# Side-chain requirements for a nanobody against a bacterial UBP-type domain

A surface that mixes aromatic rings with charged groups asks two things of a binder: it must cover the nonpolar patches, and it must compensate the polar groups that it removes from water. The site considered here, on a bacterial UBP-type domain-containing protein, poses this problem, with tryptophans and leucines lying among acidic and basic side chains.

Target sequence: MTCEHLNNLIVENLISKAAYPIFRCEECIKINSRWVHLRICQTCGKMLCCDSSKHQHARRHYEATNHAVVSSAELGELWLWCFADEQGKEY

Starting nanobody (VHH) sequence: QLQLVESGGGLVQAGGSMRLSCAASGSISGHIRGWHRQAPGKQRELVAAIGNGVLVYDDSVKGRFTISRDNTKNTVYLQMNSLKVEDTAVYYCARQRTVGNESEYYWGQGTQVTVSS

Modelled complex:
């Protein structure tokens, strides 16, 4: 079955990595930690570290807020991920 | 079976132009997403990516390179103008998809671009 979280998103309305002057995990910097890759929450715009990172802040953010969809903040990666339904969508 | 095939590389003088092509063959589904390059002794780096209404360029090639797609031929192109010696590299086209909220790349064999001064 298709993911309603992803199907309800319009590419033109995505929160774009181009809007960010600095690429960093907003939670890692508070604890002086490092990240592997970055994600952008499509509900609130927080930039947070990926599941391969030590602290997995994007996943923890989903668990705390129910904001289900992130995009990759990595250059040239044109995709979305829904944590709730564990599905991706490329754009 | 499943292949991405680059073509169009070769030797060119600095200031010159060259056009790379990448076609999918076999049963691969989805779209070719862009071009990466790898110079000797360096890591592979993004050059340009193309999505649905989205174009991305590395800062080092903006204004000089143009990525485009012909969906009728399932082919992606990289037009390279004002070439510099530092553009010398093996250029790879790639298909990218998500697997478990990470990227997975499918690479072509690569095509050599050599820019002489």
């Amino acid at each position: 079955m298709t993911c309603e979280h992803l199907n309800n998103l319009i590419v033109e309305n995505l929160i774009s990595k181009a809007a960010y002057p600095i690429f960093r995990c907003e939670e890692c910097i508070k604890i002086n930690s490092r990240w592997v890759h970055l994600r952008i929450c499509q509900t609130c715009g927080k930039m947070l570290c990926c599941d391969s990172s030590k602290h997995q802040h994007a996943r923890r953010h989903y668990e705390a807020t129910n904001h289900a969809v992130v995009s990759s903040a990595e250059l040239g990666e044109l995709w979305l991920w829904c944590f709730a339904d564990e599905q991706g969508k490329e754009y | 079976q499943l292949q991405l095939v680059e073509s169009g590389g070769g030797l060119v003088q600095a200031g010159g132009s060259m056009r790379l092509s990448c076609a999918a063959s076999g049963s691969i589904s989805g779209h070719i997403r862009g071009w990466h390059r790898q110079a000797p002794g360096k890591q592979r780096e993004l050059v340009a990516a193309i999505g649905n209404g989205v174009l991305v360029y590395d800062d080092s090639v903006k204004g000089r390179f143009t990525i485009s797609r012909d969906n009728t031929k399932n082919t992606v192109y990289l037009q390279m103008n004002s070439l510099k010696v530092e553009d010398t590299a093996v250029y790879y086209c790639a298909r990218q998809r998500t697997v478990g909220n990470e990227s997975e790349y499918y690479w072509g064999q690569g095509t050599q671009v050599t820019v002489s001064s």

All structures and binding outcomes described here are computational estimates, and none has been measured. Each step is compared with the template, meaning the best design up to that point. Numbering runs sequentially along each chain and follows no antibody convention; substitutions are always in the binder.

## 1. Gln96Lys and Asn101Gly

With Gln96Lys and Asn101Gly together in CDR3, the nanobody is predicted to bind far more weakly. In the template, Gln96 rests against target Glu77, while Asn101 hydrogen-bonds to target Asp51 and contacts Trp81. The variant cannot be placed reliably on the target, and neither substitution can be blamed separately.

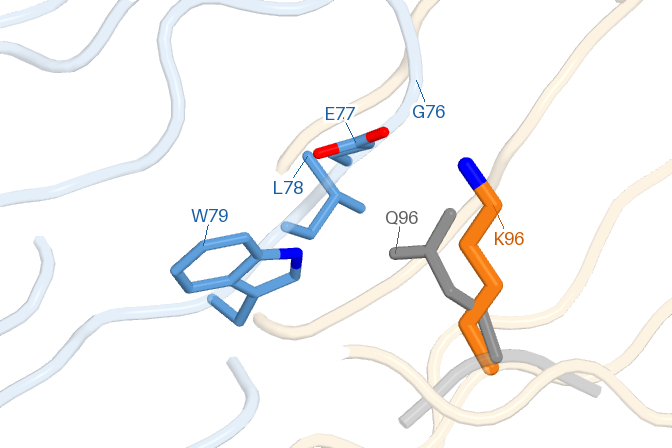
Gln96Lys overlaid on the template's pose near target Gly76, Glu77 and Trp79, with the old side chain gray, the new one orange and target residues blue. Here and below, any dashes link polar atoms that lie close in one sampled model; the text counts only contacts that most of the models share.

## 2. Gly51Val

Gly51Val, in CDR2, is also predicted to weaken binding greatly. The glycine only grazes target Leu78 and Tyr91, and the valine variant has no dependable binding geometry. A branched side chain may need more room than this position offers.

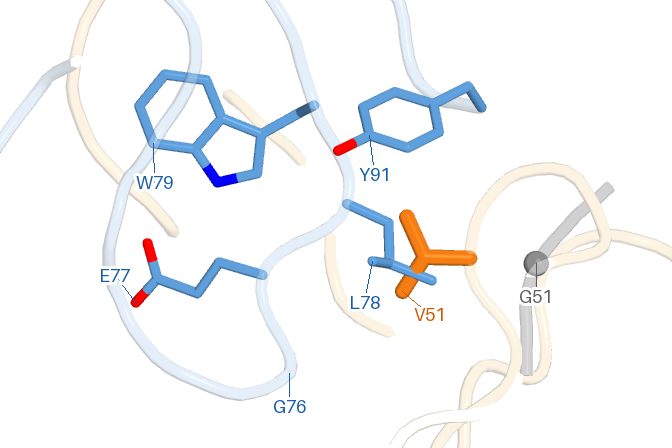
Gly51Val overlaid on the template's pose near target Leu78, Trp79 and Tyr91.

## 3. Gly100Tyr

Predicted binding is about the same after Gly100Tyr in CDR3. Like glycine, the tyrosine only brushes target Trp81. Elsewhere, binder Asn101 trades a hydrogen bond to target Asp51 for one to Arg39, and binder Arg33 loses its salt bridge to target Glu90. The starting design remains the template.

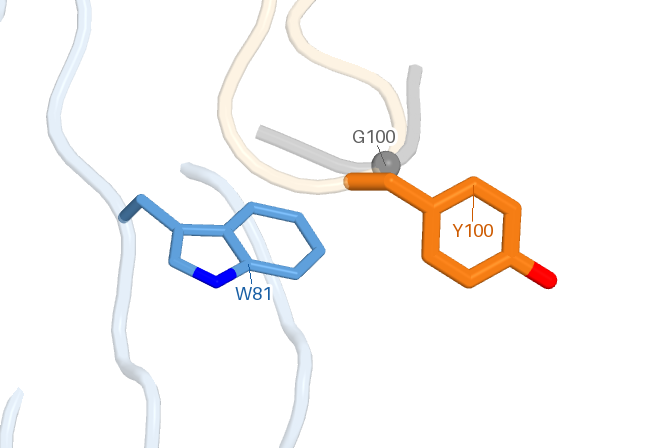
Gly100Tyr beside target Trp81.

## 4. Asn101Asp

The Asn101Asp variant is predicted to bind more tightly and becomes the template. Aspartate keeps the backbone hydrogen bond to target Arg39 and adds a salt bridge with it. It also hydrogen-bonds to the backbone of target Asp51, and its packing extends beyond Asp51 and Trp81 to Cys50 and Phe83. Since asparagine and aspartate are nearly the same size, the gain probably comes from the carboxylate, whose pairing with arginine appears to outweigh repulsion from target Asp51.

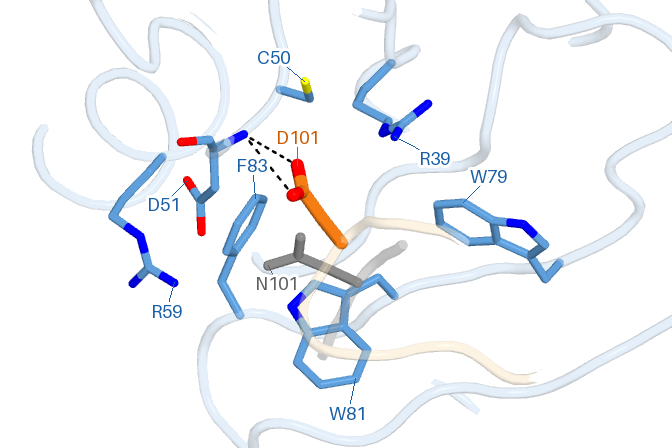
Asn101Asp among target Arg39, Cys50, Asp51, Trp81 and Phe83.

## 5. Thr98Ile

Thr98Ile, also in CDR3, gives tighter predicted binding and joins Asp101 in the template. Threonine lies against target Trp79 and Trp81; isoleucine retains both and reaches the target strand residues Gly88, Lys89 and Glu90. A larger, wholly nonpolar side chain plausibly covers the indole rings better, enough to offset a lost hydrogen bond between binder Ser103 and target Glu77.

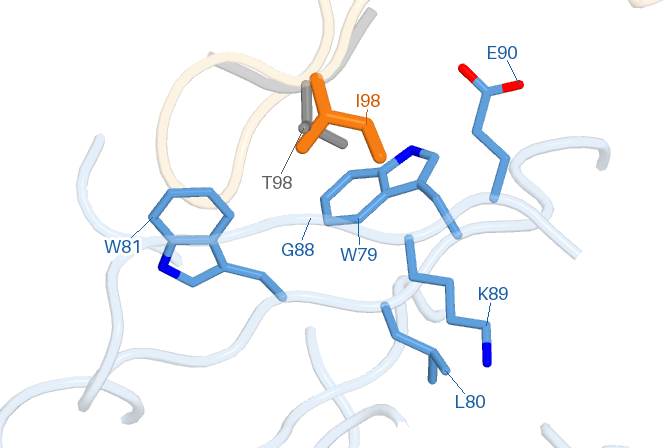
Thr98Ile with target Trp79, Trp81, Gly88, Lys89 and Glu90.

## 6. Gly100Leu

After Gly100Leu, the nanobody is predicted to bind much more weakly, so glycine stays. Both residues make only marginal contact with target Trp81, which leaves the loss unexplained.

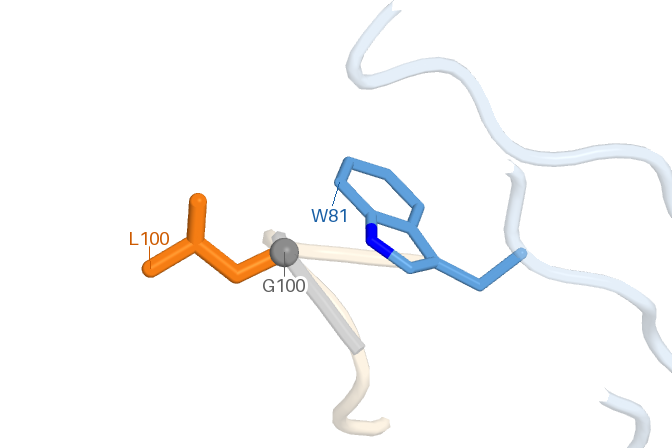
Gly100Leu next to target Trp81.

## 7. Ser103Tyr

Ser103Tyr in CDR3 leaves predicted binding essentially unchanged and is not retained. Serine contacts target Trp79, whereas tyrosine also reaches Glu77 and Glu90 and hydrogen-bonds to the latter. However, binder Val54 and Val56 lose their respective contacts with target Tyr91 and Leu75, so gains in one loop may be cancelled in another.

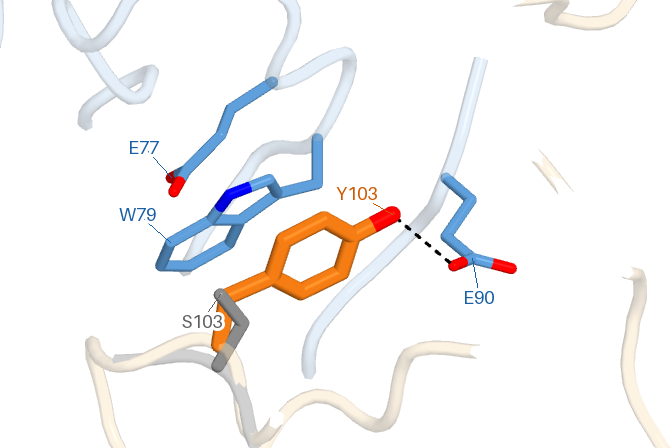
Ser103Tyr with target Glu77, Trp79 and Glu90.

## 8. Gly100Thr

The Gly100Thr variant is predicted to bind more weakly and is set aside. Threonine, like glycine, merely skims target Trp81, and the contacts reveal no cause for the decline.

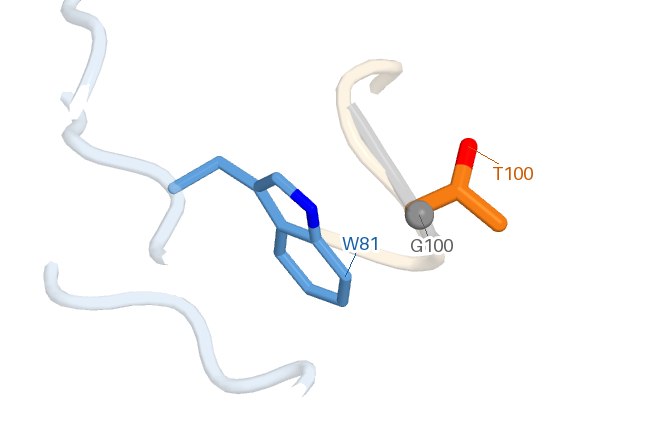
Gly100Thr near target Trp81.

## 9. Gln96Lys and Asp101Asn

Combining Gln96Lys with Asp101Asn weakens predicted binding, and the template stands. Lysine hydrogen-bonds to the backbone of target Gly76, which glutamine only approaches. Asparagine gives up the salt bridge to target Arg39 and the packing against Cys50 and Phe83, while binder Arg33 separates from target Glu90. The result agrees with step 4, although the lysine may also contribute.

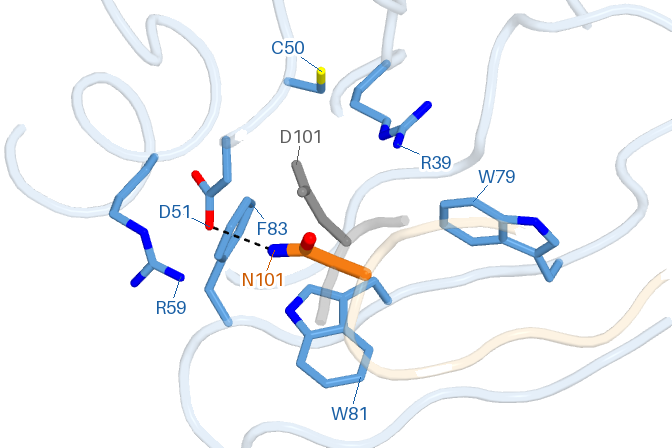
Asp101Asn among target Arg39, Cys50, Asp51, Trp81 and Phe83.

## 10. Gly51Ile

Much weaker binding is predicted for Gly51Ile. Glycine sits at the margin of target Leu78 and Tyr91, and with isoleucine no trustworthy complex emerges. As with valine, crowding is a reasonable inference.

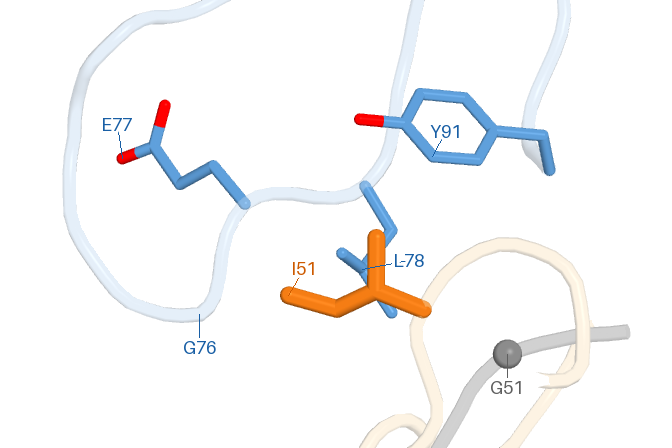
Gly51Ile superimposed on the template's pose near target Gly76, Leu78 and Tyr91.

## 11. Arg33Gly and Glu102Val

A variant carrying Arg33Gly in CDR1 and Glu102Val in CDR3 is predicted to bind far more weakly. In the template, Arg33 forms a salt bridge with target Glu90, while Glu102 pairs with target Arg39 and hydrogen-bonds to His37 and Ser52. Neither replacement can supply this chemistry, but the variant's placement is uncertain and the two effects cannot be separated.

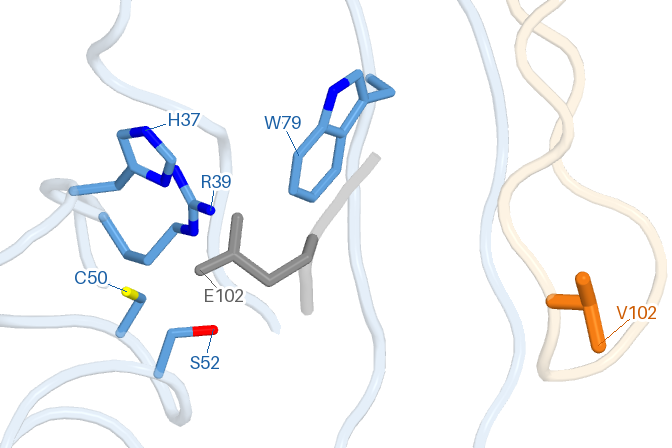
Glu102Val overlaid on the template's pose near target His37, Arg39, Cys50 and Ser52.

## 12. Gly51Val on the current template

Gly51Val, now alongside Ile98 and Asp101, again gives far weaker predicted binding. Here the valine settles against target Leu78, but binder Leu46 and Ala49 both lose contact with target Gly76. This suggests that added bulk props the neighboring surfaces apart. Glycine is kept.

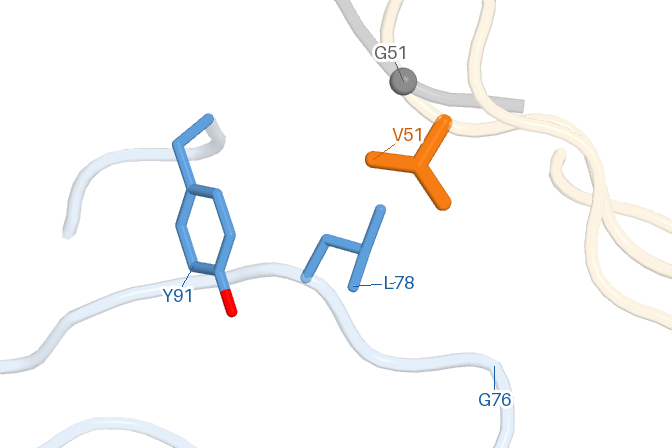
Gly51Val with target Gly76, Leu78 and Tyr91.

## 13. Gly100Ala

With Gly100Ala, the design is predicted to bind more weakly. Contact with target Trp81 remains minimal and does not account for the change. Glycine's backbone freedom may suit the loop once Ile98 and Asp101 are present, though the earlier tolerance of tyrosine argues against a general requirement.

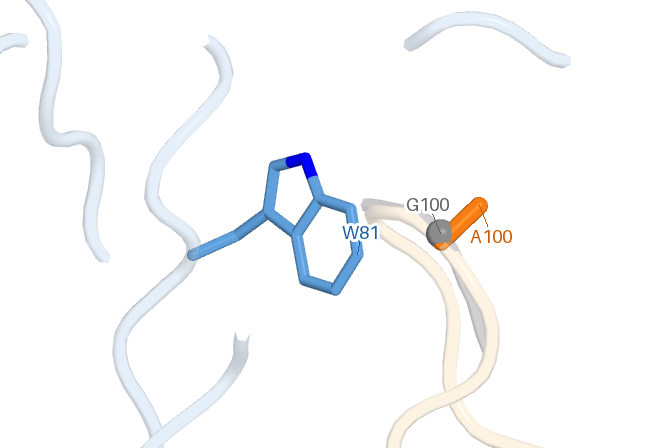
Gly100Ala beside target Trp81.

## 14. Val54Met and Leu55Thr

The CDR2 pair Val54Met and Leu55Thr yields a design predicted to bind more tightly, and both enter the template. Valine contacts target Leu78 and Tyr91, whereas methionine keeps only Tyr91; position 55 has no persistent target contact before or after.

CDR1 also changes partners. Binder His31 gains a backbone hydrogen bond to target Glu90, and binder Ile32 meets target Leu78 and Trp79, while Arg33 loses its salt bridge. The benefit may therefore be indirect, and it cannot be assigned to either substitution alone.

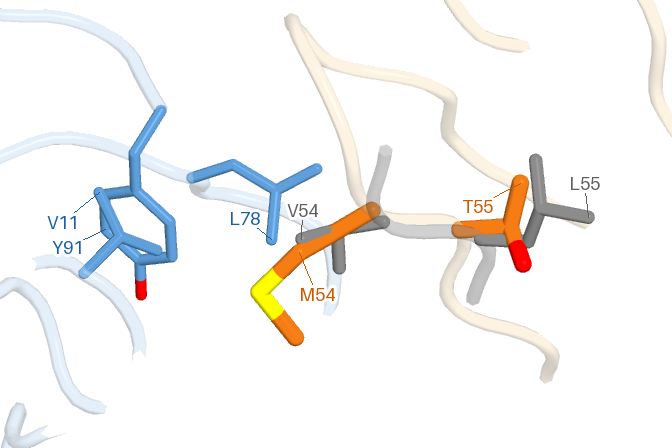
Val54Met and Leu55Thr with target Val11, Leu78 and Tyr91.

## 15. Val56Ala and Asp101Thr

Val56Ala in CDR2 together with Asp101Thr lowers predicted affinity, and neither is kept. Valine fits against target Leu75, Gly76 and Leu78, which the shorter alanine scarcely reaches. Threonine hydrogen-bonds to target Asp51 but cannot form the salt bridge with Arg39. Either loss could matter, and new contacts from binder Met54 to target Val11 and Tyr91 apparently fail to compensate.

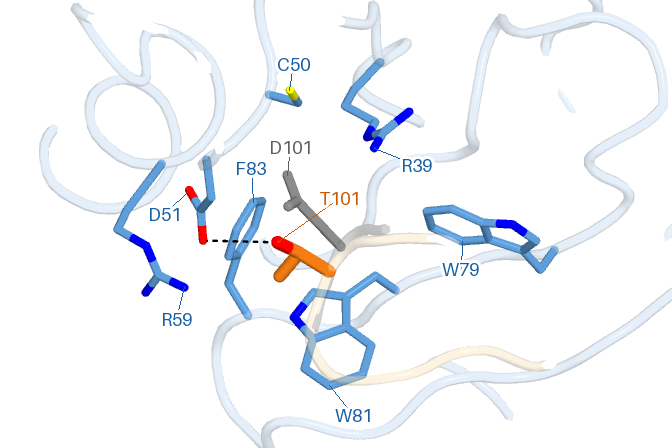
Asp101Thr among target Arg39, Cys50, Asp51, Trp81 and Phe83.

## 16. Asp101Ile

The Asp101Ile variant is predicted to bind far more weakly. Isoleucine preserves the backbone hydrogen bond to target Arg39 and the packing against Cys50, Asp51, Trp81 and Phe83. It lacks the salt bridge and the hydrogen bond to the Asp51 backbone, which suggests that filling this space is insufficient without satisfying its polar groups. Aspartate stays.

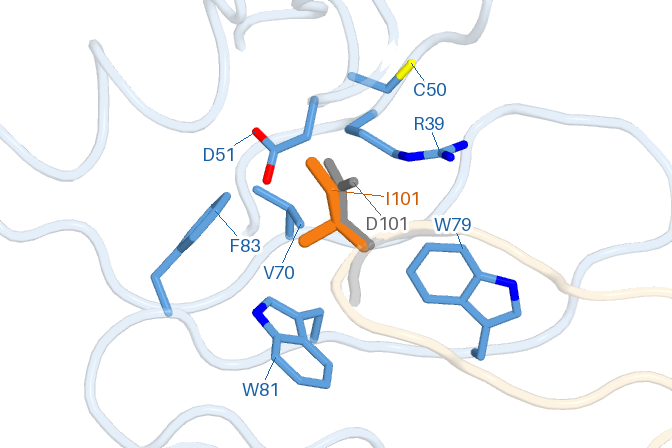
Asp101Ile with target Arg39, Cys50, Asp51, Val70, Trp81 and Phe83.

## 17. Gly100Arg and Ser103Gly

Gly100Arg with Ser103Gly sharply reduces predicted binding. Arginine forms a salt bridge with target Asp51 that glycine cannot, but it also brings positive charge close to target Arg59. Removing the serine side chain costs a hydrogen bond to target Trp79. Repulsion, the lost bond or altered loop flexibility could each contribute.

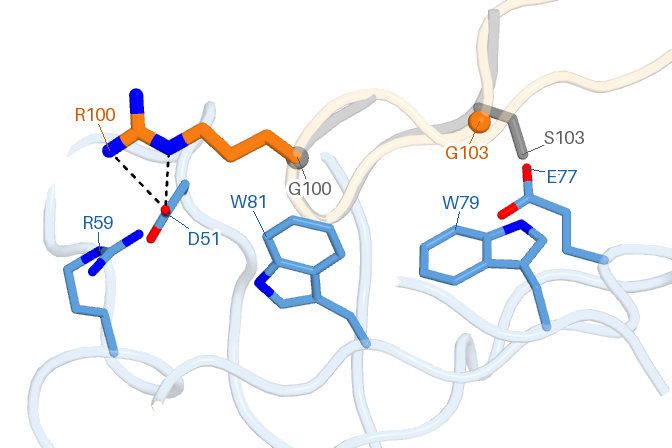
Gly100Arg and Ser103Gly with target Asp51, Arg59, Glu77, Trp79 and Trp81.

## 18. Ile98Asp

Carrying Ile98Asp, the nanobody is predicted to bind much more weakly. Isoleucine covers target Trp79, Trp81, Gly88 and Lys89, whereas aspartate makes no lasting contact and the binder adopts a different pose. The likely reason is the cost of stripping water from a carboxylate against aromatic rings.

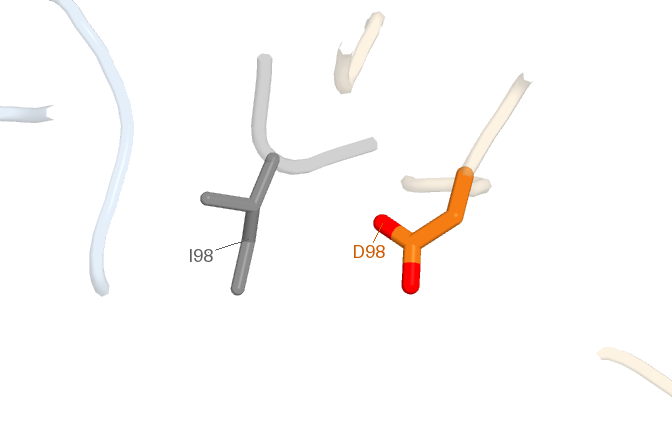
Ile98Asp with the template laid onto the new pose, where no target residue is close enough to be drawn.

## 19. Gly30Tyr and Ile32Arg

For Gly30Tyr and Ile32Arg in CDR1, predicted binding is far weaker. Position 30 stays at the fringe of target Glu90. Arginine keeps isoleucine's packing against target Leu78, Trp79 and Glu90, but the backbone hydrogen bond to Glu90 gives way to a bond with the Leu78 backbone. Binder Gly53 also loses its main-chain pairing with target Tyr91. Disturbed backbone bonding may explain the result, though neither substitution is tested alone.

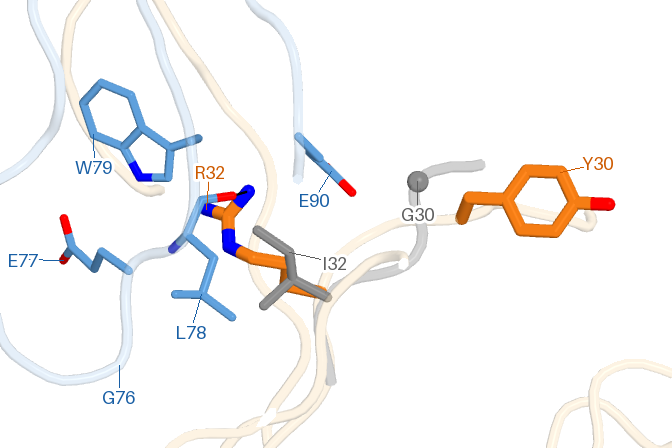
Ile32Arg and Gly30Tyr with target Leu78, Trp79 and Glu90.

## The preferred design and what the site favors

The best design is the template from step 14, which carries Val54Met, Leu55Thr, Thr98Ile and Asn101Asp. It is predicted to bind far more tightly than the starting nanobody, and its interface is modelled with confidence.

Final sequence: QLQLVESGGGLVQAGGSMRLSCAASGSISGHIRGWHRQAPGKQRELVAAIGNGMTVYDDSVKGRFTISRDNTKNTVYLQMNSLKVEDTAVYYCARQRIVGDESEYYWGQGTQVTVSS

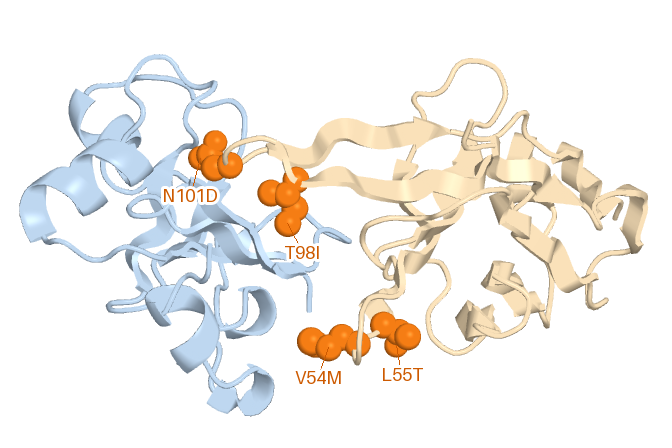
The final complex, with the target pale blue, the binder pale orange and side chains that differ from the start shown as orange spheres.

The predictions most clearly favor two contrasting side chains in CDR3: a nonpolar isoleucine at 98, over target Trp79 and Trp81, and an aspartate at 101, paired with target Arg39. Placing either residue at the other's position is strongly disfavored. Binder Glu102 extends the polar network to target His37 and Ser52, and binder Ser103 bonds to target Trp79, although their individual importance is less certain.

Outside CDR3, the favored model sets binder Leu46, Ala49 and Val56 against the target loop around Gly76, and binder Ile32 against target Leu78 and Trp79. Backbone hydrogen bonds tie CDR1 and CDR2 to target Glu90 and Tyr91, and binder Met54 and Thr55 are favored as a pair. The predictions argue against branched side chains at binder position 51 and support keeping glycine at 100, where no replacement tried offers an advantage.